# Nanobody substitutions at a helical surface of a cysteine methyltransferase

The binder covers a surface of an Actinomycetes cysteine methyltransferase made of two helices and their adjoining loops. Aliphatic side chains fill the middle of this surface, while acidic and other polar residues line its rim. The binder is a nanobody (VHH) that approaches with all three of its CDR loops. All structures and outcomes described here come from computation, with no laboratory measurement.

Target sequence: MDEDYVEAVLALVEQVPPGRVTTYGAIARLVGTAGPRQVGQVMALHGDAVPWWRVVHADGRPATCHDGTALKHLRAEGVPLTASGRVDVTPAR

Starting nanobody sequence: QLQLVESGGGLVQAGGSMRLSCAASRNVYNIPMGWHRQAPGKQRELVAKILAELTSYADSVKGRFTISRDNTKNTVYLQMNSLKVEDTAVYYCAAYVLIEGRTYWGQGTQVTVSS

A model of the two together, with the target as the first chain:
């Protein structure tokens, strides 16, 4: 709804380079309003032109939006995945 | 690597205005940028933040301060109006780089508001 909020979320996602990931929570914290659920809504509705697959849940589960294709993208970029399809989201300090 | 250089600080009378500038060494449209300040003996506090077109402010400066950006100059500004003695501080520009988990800081610029 708020165009400035949508643009801010998408701008952050564009920062994530190939082979790297972030979380909905990390994005929400840097935007400074709303929470991870609102970030997820932006990604589902507006995220197709940004690397939306690089945004994962706090527990490492890939995004389920965009027809569940996140795992294919993550593998193509060489992101390490566990047997259960999760990403290690422990950030560097 | 990102470098930030602040300018524009100095001495100003209460009720006056001042504009701070923060020149970044590269484009920062997609990087959350902020102004923080630190008064003597106090902790550094966030004053204003900008990301793309989204801005936010500390309650103590709302309506008096405006953060803005000129993308052609890679520069972020803080316009400070109706200045109070309580606004006296060193003002720091910050860039919050998501993927690095790092905050880059400028060297700071002193703002002194005299009564």
């Amino acid at each position: 709804m708020d165009e400035d909020y949508v643009e801010a979320v998408l701008a952050l996602v564009e920062q994530v380079p190939p082979g790297r990931v972030t979380t909905y929570g990390a994005i929400a914290r840097l935007v400074g309003t709303a929470g991870p659920r609102q970030v997820g809504q932006v990604m589902a509705l507006h995220g197709d032109a940004v690397p939306w697959w690089r945004v994962v849940h706090a527990d490492g589960r890939p995004a389920t939006c965009h027809d569940g294709t996140a795992l294919k993208h993550l593998r193509a970029e060489g992101v390490p995945l566990t047997a259960s399809g999760r990403v290690d989201v422990t950030p560097a300090r | 690597q990102l470098q930030l250089v602040e300018s524009g600080g100095g001495l100003v009378q209460a009720g006056g205005s001042m504009r701070l500038s923060c020149a970044a060494s590269r484009n920062v449209y997609n990087i959350p940028m902020g102004w923080h300040r630190q008064a003597p003996g106090k902790q550094r506090e966030l004053v204003a933040k900008i990301l793309a077109e989204l801005t936010s402010y500390a309650d103590s400066v709302k309506g008096r301060f405006t953060i803005s950006r000129d993308n052609t100059k890679n520069t972020v500004y803080l316009q400070m109006n109706s200045l109070k003695v309580e606004d006296t501080a060193v003002y720091y520009c910050a860039a919050y780089v998501l993927i690095e988990g790092r905050t880059y800081w400028g060297q700071g610029t002193q703002v002194t508001v005299s009564s």

Residues are numbered sequentially along each chain, not by an antibody scheme. Each mutant is built on and ranked against the working design, meaning the best sequence up to that point.

## The periphery of the site

Y96S replaces a CDR3 tyrosine that only grazes target L30. The substitution probably impairs binding severely, according to the prediction. The mutant cannot be placed reliably on the target, a result that the tyrosine's marginal contact does not explain. The starting sequence remains the working design.

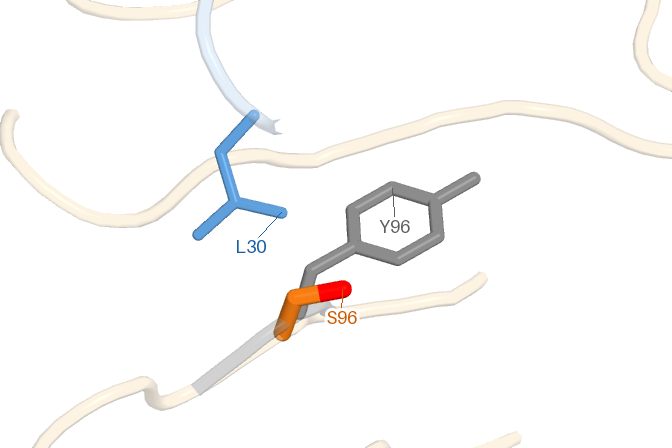
Y96S is laid onto the earlier design's pose near target L30, with the old side chain in gray, the new one in orange and the target in blue. Dashes in these pictures mark polar contacts in a single prediction; some don't hold up in repeat predictions, and the text doesn't count them.

E53G removes a CDR2 glutamate that lies just within reach of target D4. When binding is computed for this mutant, the result is a gain over the working design. The glycine has equally little contact with D4, so the benefit may come from taking a negative charge away from an acidic neighbor. E53G is carried forward.

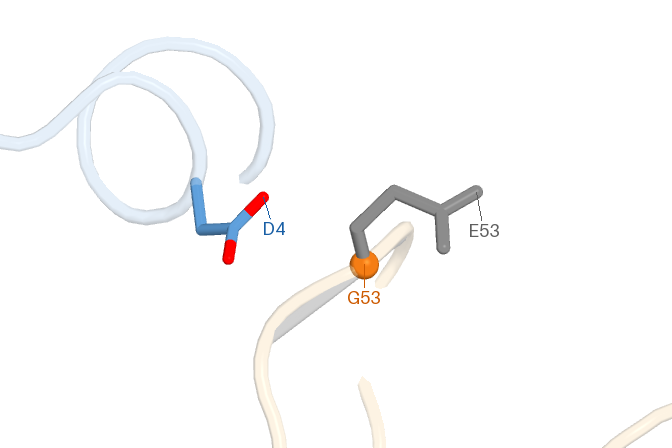
E53G is shown beside target D4.

I99E alters a CDR3 isoleucine that rests against target P17 and R20 and hydrogen-bonds to R20 through its backbone. With this substitution, predicted affinity falls far below that of the working design. No dependable binding mode emerges. Although glutamate could in principle pair with the arginine, the position appears to need a nonpolar side chain against the proline ring.

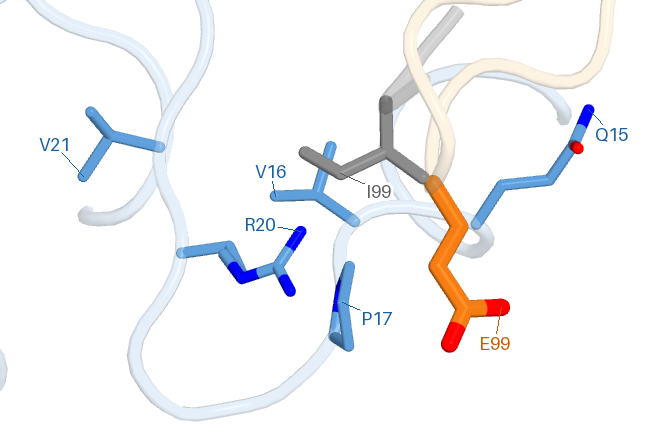
I99E is shown with target V16, P17 and R20.

A52K puts a long, basic side chain in place of a CDR2 alanine that sits against target E7. Under A52K, predicted binding is worse. The lysine contacts target E7 and A11, and binder L54 reaches target Y5, but binder Y29 loses its hydrogen bond to E7 and binder N30 loses contact with A11. The lysine seems to crowd CDR1, outweighing any attraction to the glutamate.

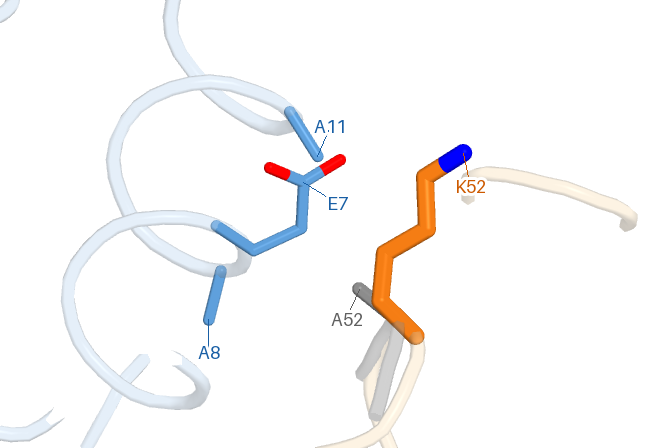
A52K is shown with target E7, A8 and A11.

## CDR3 and the hydrophobic patch

L98G removes the CDR3 side chain that nestles against target T22, A26 and L30. Set against the working design, this mutant is predicted to be a much weaker binder. It has no well-defined position on the target. Glycine presumably leaves the patch uncovered and may also loosen the loop.

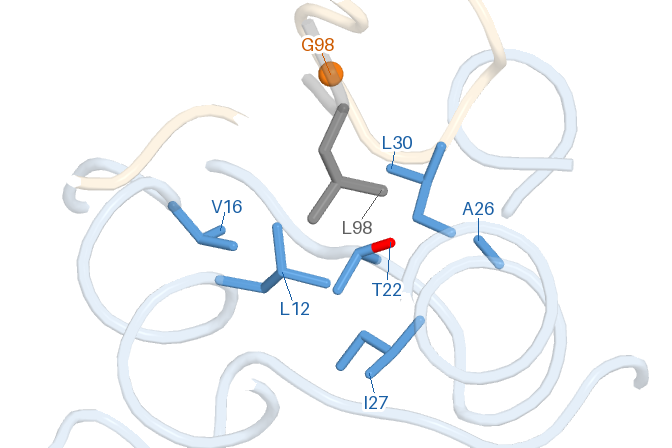
L98G is laid onto the earlier design's pose among target L12, T22, A26 and L30.

L98Y exchanges the same leucine, with its contacts to target T22, A26 and L30, for a phenolic ring. When L98Y is modeled, the complex is destabilized. The tyrosine lies against target L12, Q15 and L30 and hydrogen-bonds to the L12 backbone, but it gives up T22 and A26. Binder P32 also parts from target L30, and binder L54 from target D4. The new bond apparently cannot offset a poorer fit.

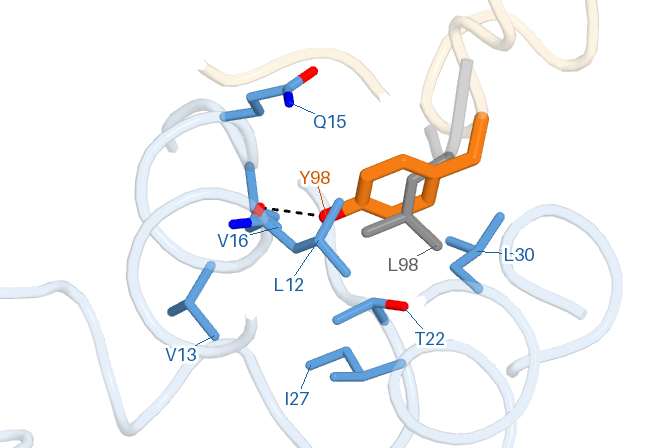
L98Y is shown with target L12, Q15, T22 and L30.

## Across the two helices

Y29R replaces a CDR1 tyrosine that hydrogen-bonds to target E7. The substitution is predicted to make little or no difference to binding. The arginine finds no lasting partner on the target, which suggests that this hydrogen bond contributes little by itself. The working design keeps Y29.

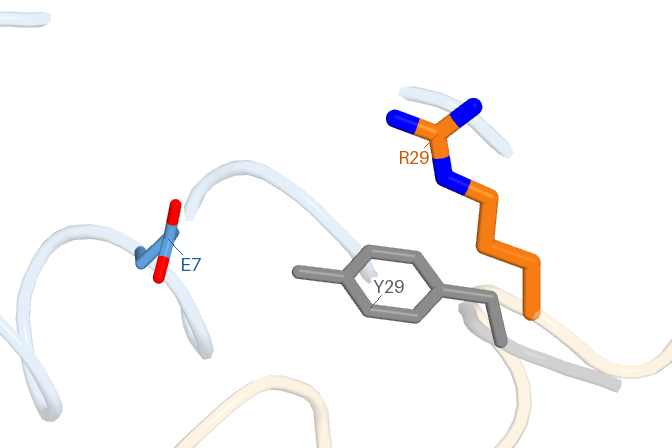
Y29R is shown beside target E7.

N30H changes the CDR1 asparagine that lies against target A11 and Q15. Computed binding for this mutant shows a loss relative to the working design. The histidine forms a hydrogen bond from its backbone to Q15, and binder L51 picks up target V31, but the packing against A11 and Q15 disappears. The ring may suit this part of the helix less well than a compact amide does.

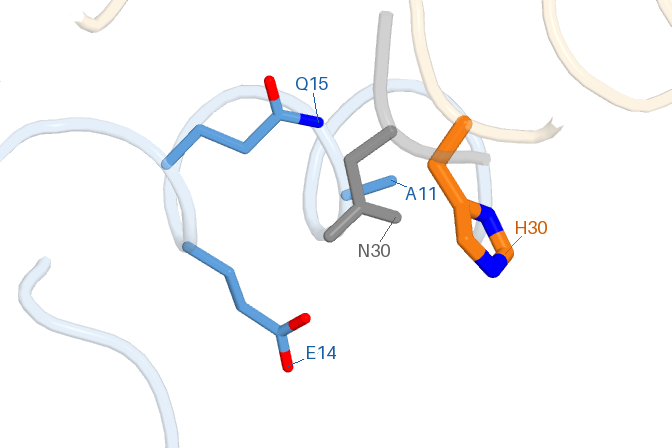
N30H is shown with target A11, E14 and Q15.

L51Y enlarges a CDR2 leucine seated on target A8 and L12. With L51Y on the binder, expected affinity drops sharply. No reliable complex is obtained, so there are no new contacts to inspect. A likely reason is that the space over these small and aliphatic helix residues cannot take a long, rigid ring.

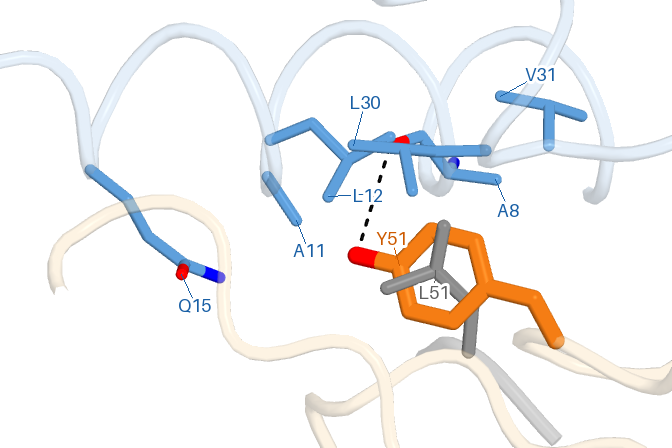
L51Y is shown with target A8, A11, L12 and V31.

L98F places a purely hydrophobic ring where the CDR3 leucine meets target T22, A26 and L30. Under L98F, modeled binding is worse. The phenylalanine touches target Q15 and L30 but misses T22 and A26, while binder N30 loses target Q15 and binder P32 loses target L30. The resemblance to L98Y points to the ring's shape, more than the hydroxyl, as the difficulty.

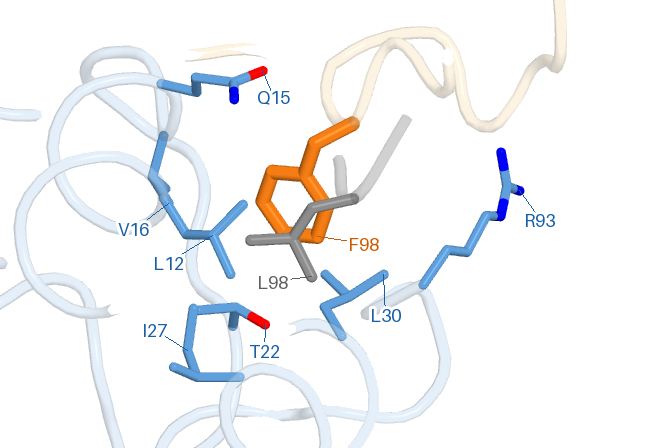
L98F is shown with target L12, Q15, T22 and L30.

L98V keeps the side chain facing target T22, A26 and L30 aliphatic but makes it one carbon smaller. Compared with the working design, the mutant is expected to be a far weaker binder. As with glycine, no convincing arrangement on the target results. Valine branches next to the backbone and probably lacks the reach to cover the patch, so hydrophobicity alone seems insufficient.

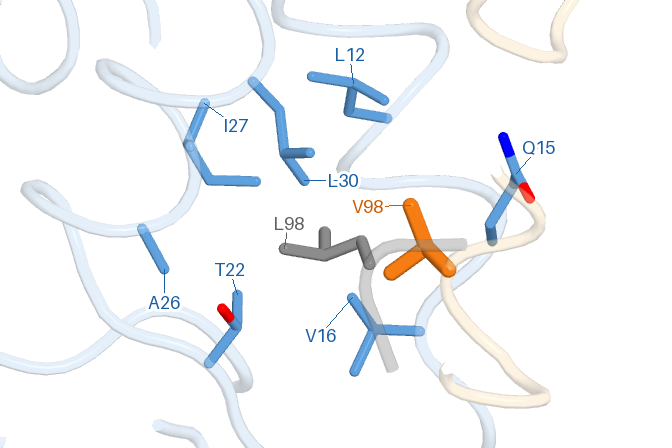
L98V is shown with target L12, T22, A26 and L30.

K49R swaps one basic residue for another in CDR2, where the lysine hydrogen-bonds to the backbone of target L30. When K49R is modeled, the stability of the complex is essentially unaffected. Arginine makes the same bond, and binder L51 gains contact with target V31. Either donor appears adequate, and K49 stays in the working design.

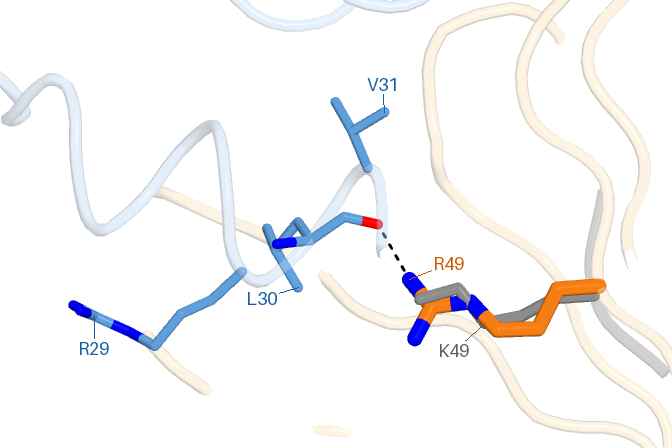
K49R is shown with target R29, L30 and V31.

N30L replaces the CDR1 amide resting on target A11 and Q15 with a nonpolar group of similar shape. The prediction is that it impairs binding. The leucine keeps both contacts and hydrogen-bonds to Q15 through its backbone, so the contacts do not account for the loss. A small polar residue may be better suited to the neighborhood of target E14 and Q15.

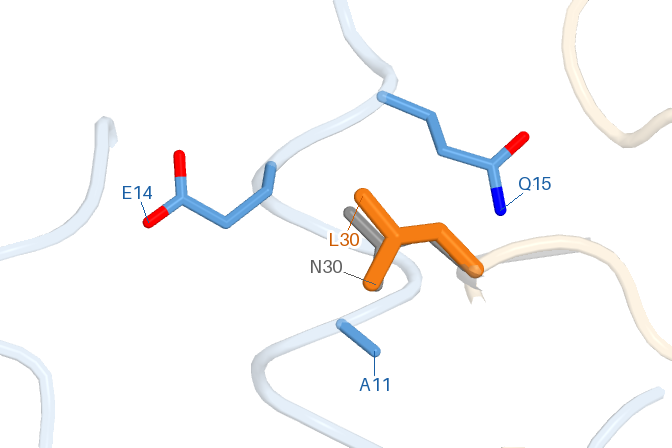
N30L is shown with target A11, E14 and Q15.

L51F introduces a ring without a hydroxyl where the CDR2 leucine covers target A8 and L12. Binding is computed for the mutant, and the result is a large loss relative to the working design. Its placement on the target is uncertain. Since phenylalanine and tyrosine fare alike, aromatic bulk is a more plausible cause than polarity.

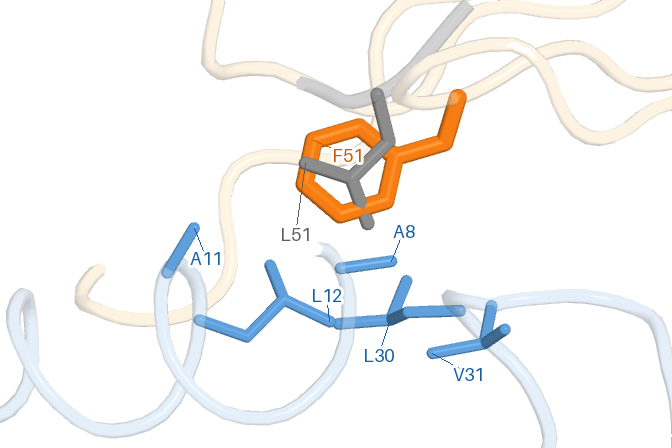
L51F is shown with target A8, L12, L30 and V31.

## Loop positions along the rim

Y96S is now made in the design that carries E53G, where the CDR3 tyrosine still only brushes target L30. With Y96S in this background, predicted affinity rises far above that of the working design. Serine likewise makes scant contact with L30, leaving the gain unexplained by contacts. The two Y96S mutants differ only at binder position 53, so their opposite outcomes may reflect coupling between the loops or variability in the prediction. Y96S joins E53G in the working design.

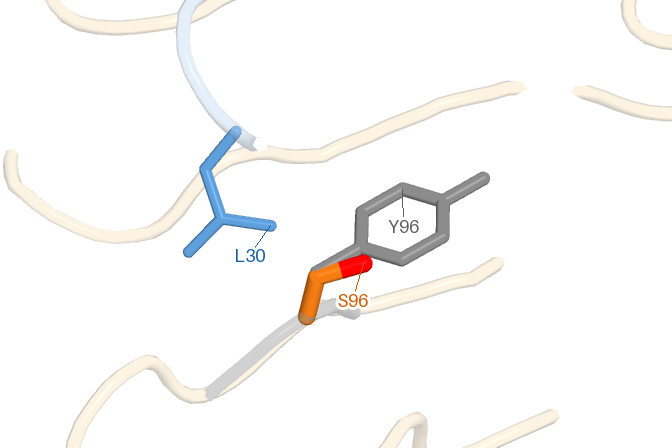
Y96S is shown beside target L30.

N30Y replaces the CDR1 asparagine, which in this design contacts target A11 and Q15 and also hydrogen-bonds to target E14. Under N30Y, binding is predicted to be worse. The tyrosine maintains the packing but not the bond to E14. As with histidine and leucine, a larger residue appears to be a poor stand-in for the amide.

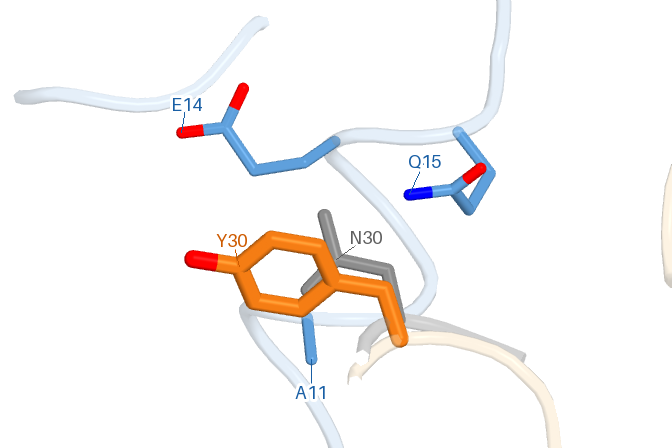
N30Y is shown with target A11, E14 and Q15.

G53T adds a short polar side chain at the CDR2 position where glycine scarcely meets target D4. Set against the working design, the mutant is a stronger predicted binder. Threonine forms a hydrogen bond to D4. A neutral donor plausibly complements the aspartate, whereas glycine offers no side chain and the original glutamate brings a like charge. T53 is carried forward with S96.

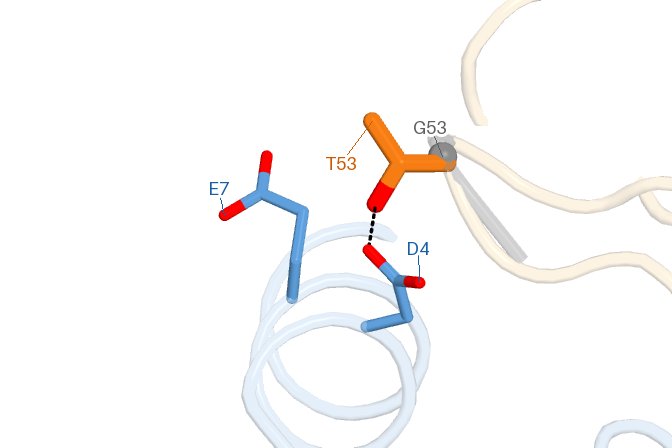
G53T is shown with target D4 and E7.

I99L shifts the branch point of the CDR3 residue that leans on target P17 and bonds through its backbone to target R20. When I99L is modeled, the complex is about as stable as before. The leucine spreads over target V16, P17, R20 and T22, and binder N30 gains a hydrogen bond to the backbone of target A11. However, the bond to R20 is lost, as is the contact between binder L98 and target A26. These changes may cancel, and I99 is retained.

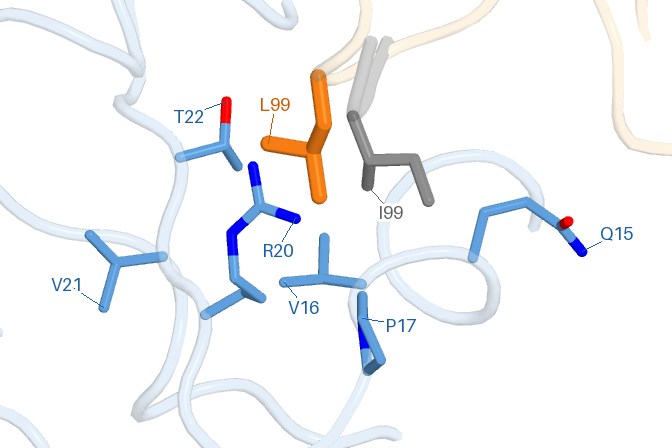
I99L is shown with target V16, P17, R20 and T22.

N30Y is repeated in the design carrying T53 and S96, where the asparagine touches target A11 and Q15 without bonding to E14. The substitution is again predicted to impair binding. The tyrosine preserves both contacts, so they offer no explanation, and loss of the E14 bond cannot be the general reason for this outcome. The working design keeps N30.

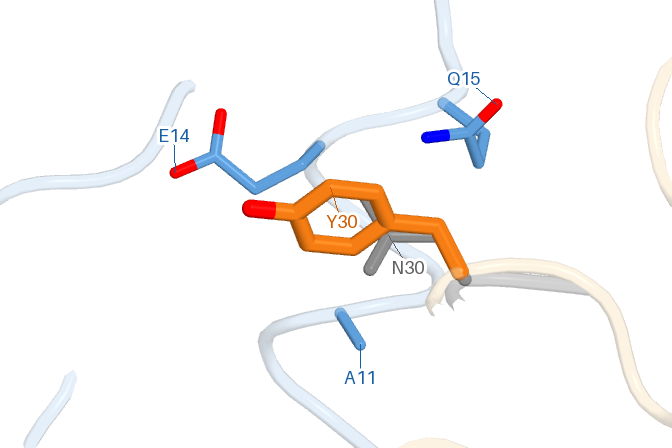
N30Y is shown against target A11, E14 and Q15.

## The interface as a whole

The best design carries E53T/Y96S relative to the start. It ranks far above the starting sequence, and its interface is predicted with confidence.

Final nanobody sequence: QLQLVESGGGLVQAGGSMRLSCAASRNVYNIPMGWHRQAPGKQRELVAKILATLTSYADSVKGRFTISRDNTKNTVYLQMNSLKVEDTAVYYCAASVLIEGRTYWGQGTQVTVSS

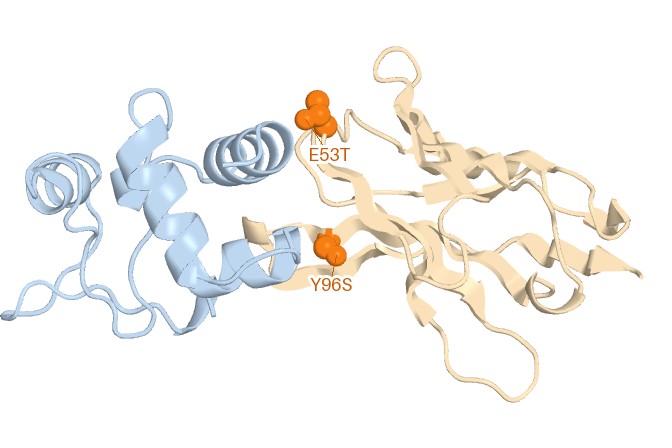
The final complex is shown with the target in pale blue, the binder in pale orange and the side chains that differ from the start as orange spheres.

The predictions favor a binder that covers the target's nonpolar center with aliphatic side chains of closely matched size. Binder L51 lies on target A8, L12 and V31, and binder L98 on target L12, T22, A26 and L30. Leucine outranks every alternative tried at both positions. Binder position 99 accepts isoleucine or leucine against target P17. Binder P32 and L54 add further packing, although neither is tested by substitution.

At the rim, the predictions favor small, neutral binder residues: asparagine at 30, alanine at 52 and threonine at 53, which bonds to target D4. Lysine or arginine at 49 can bond to the backbone of target L30, and position 29 tolerates arginine in place of tyrosine. Serine at 96 is strongly favored after E53 is replaced but strongly disfavored alongside it, so it needs checking in each new background. The binder changes to avoid are aromatic rings at 51 or 98, shorter side chains at 98, glutamate at 53 or 99, lysine at 52 and bulkier residues at 30.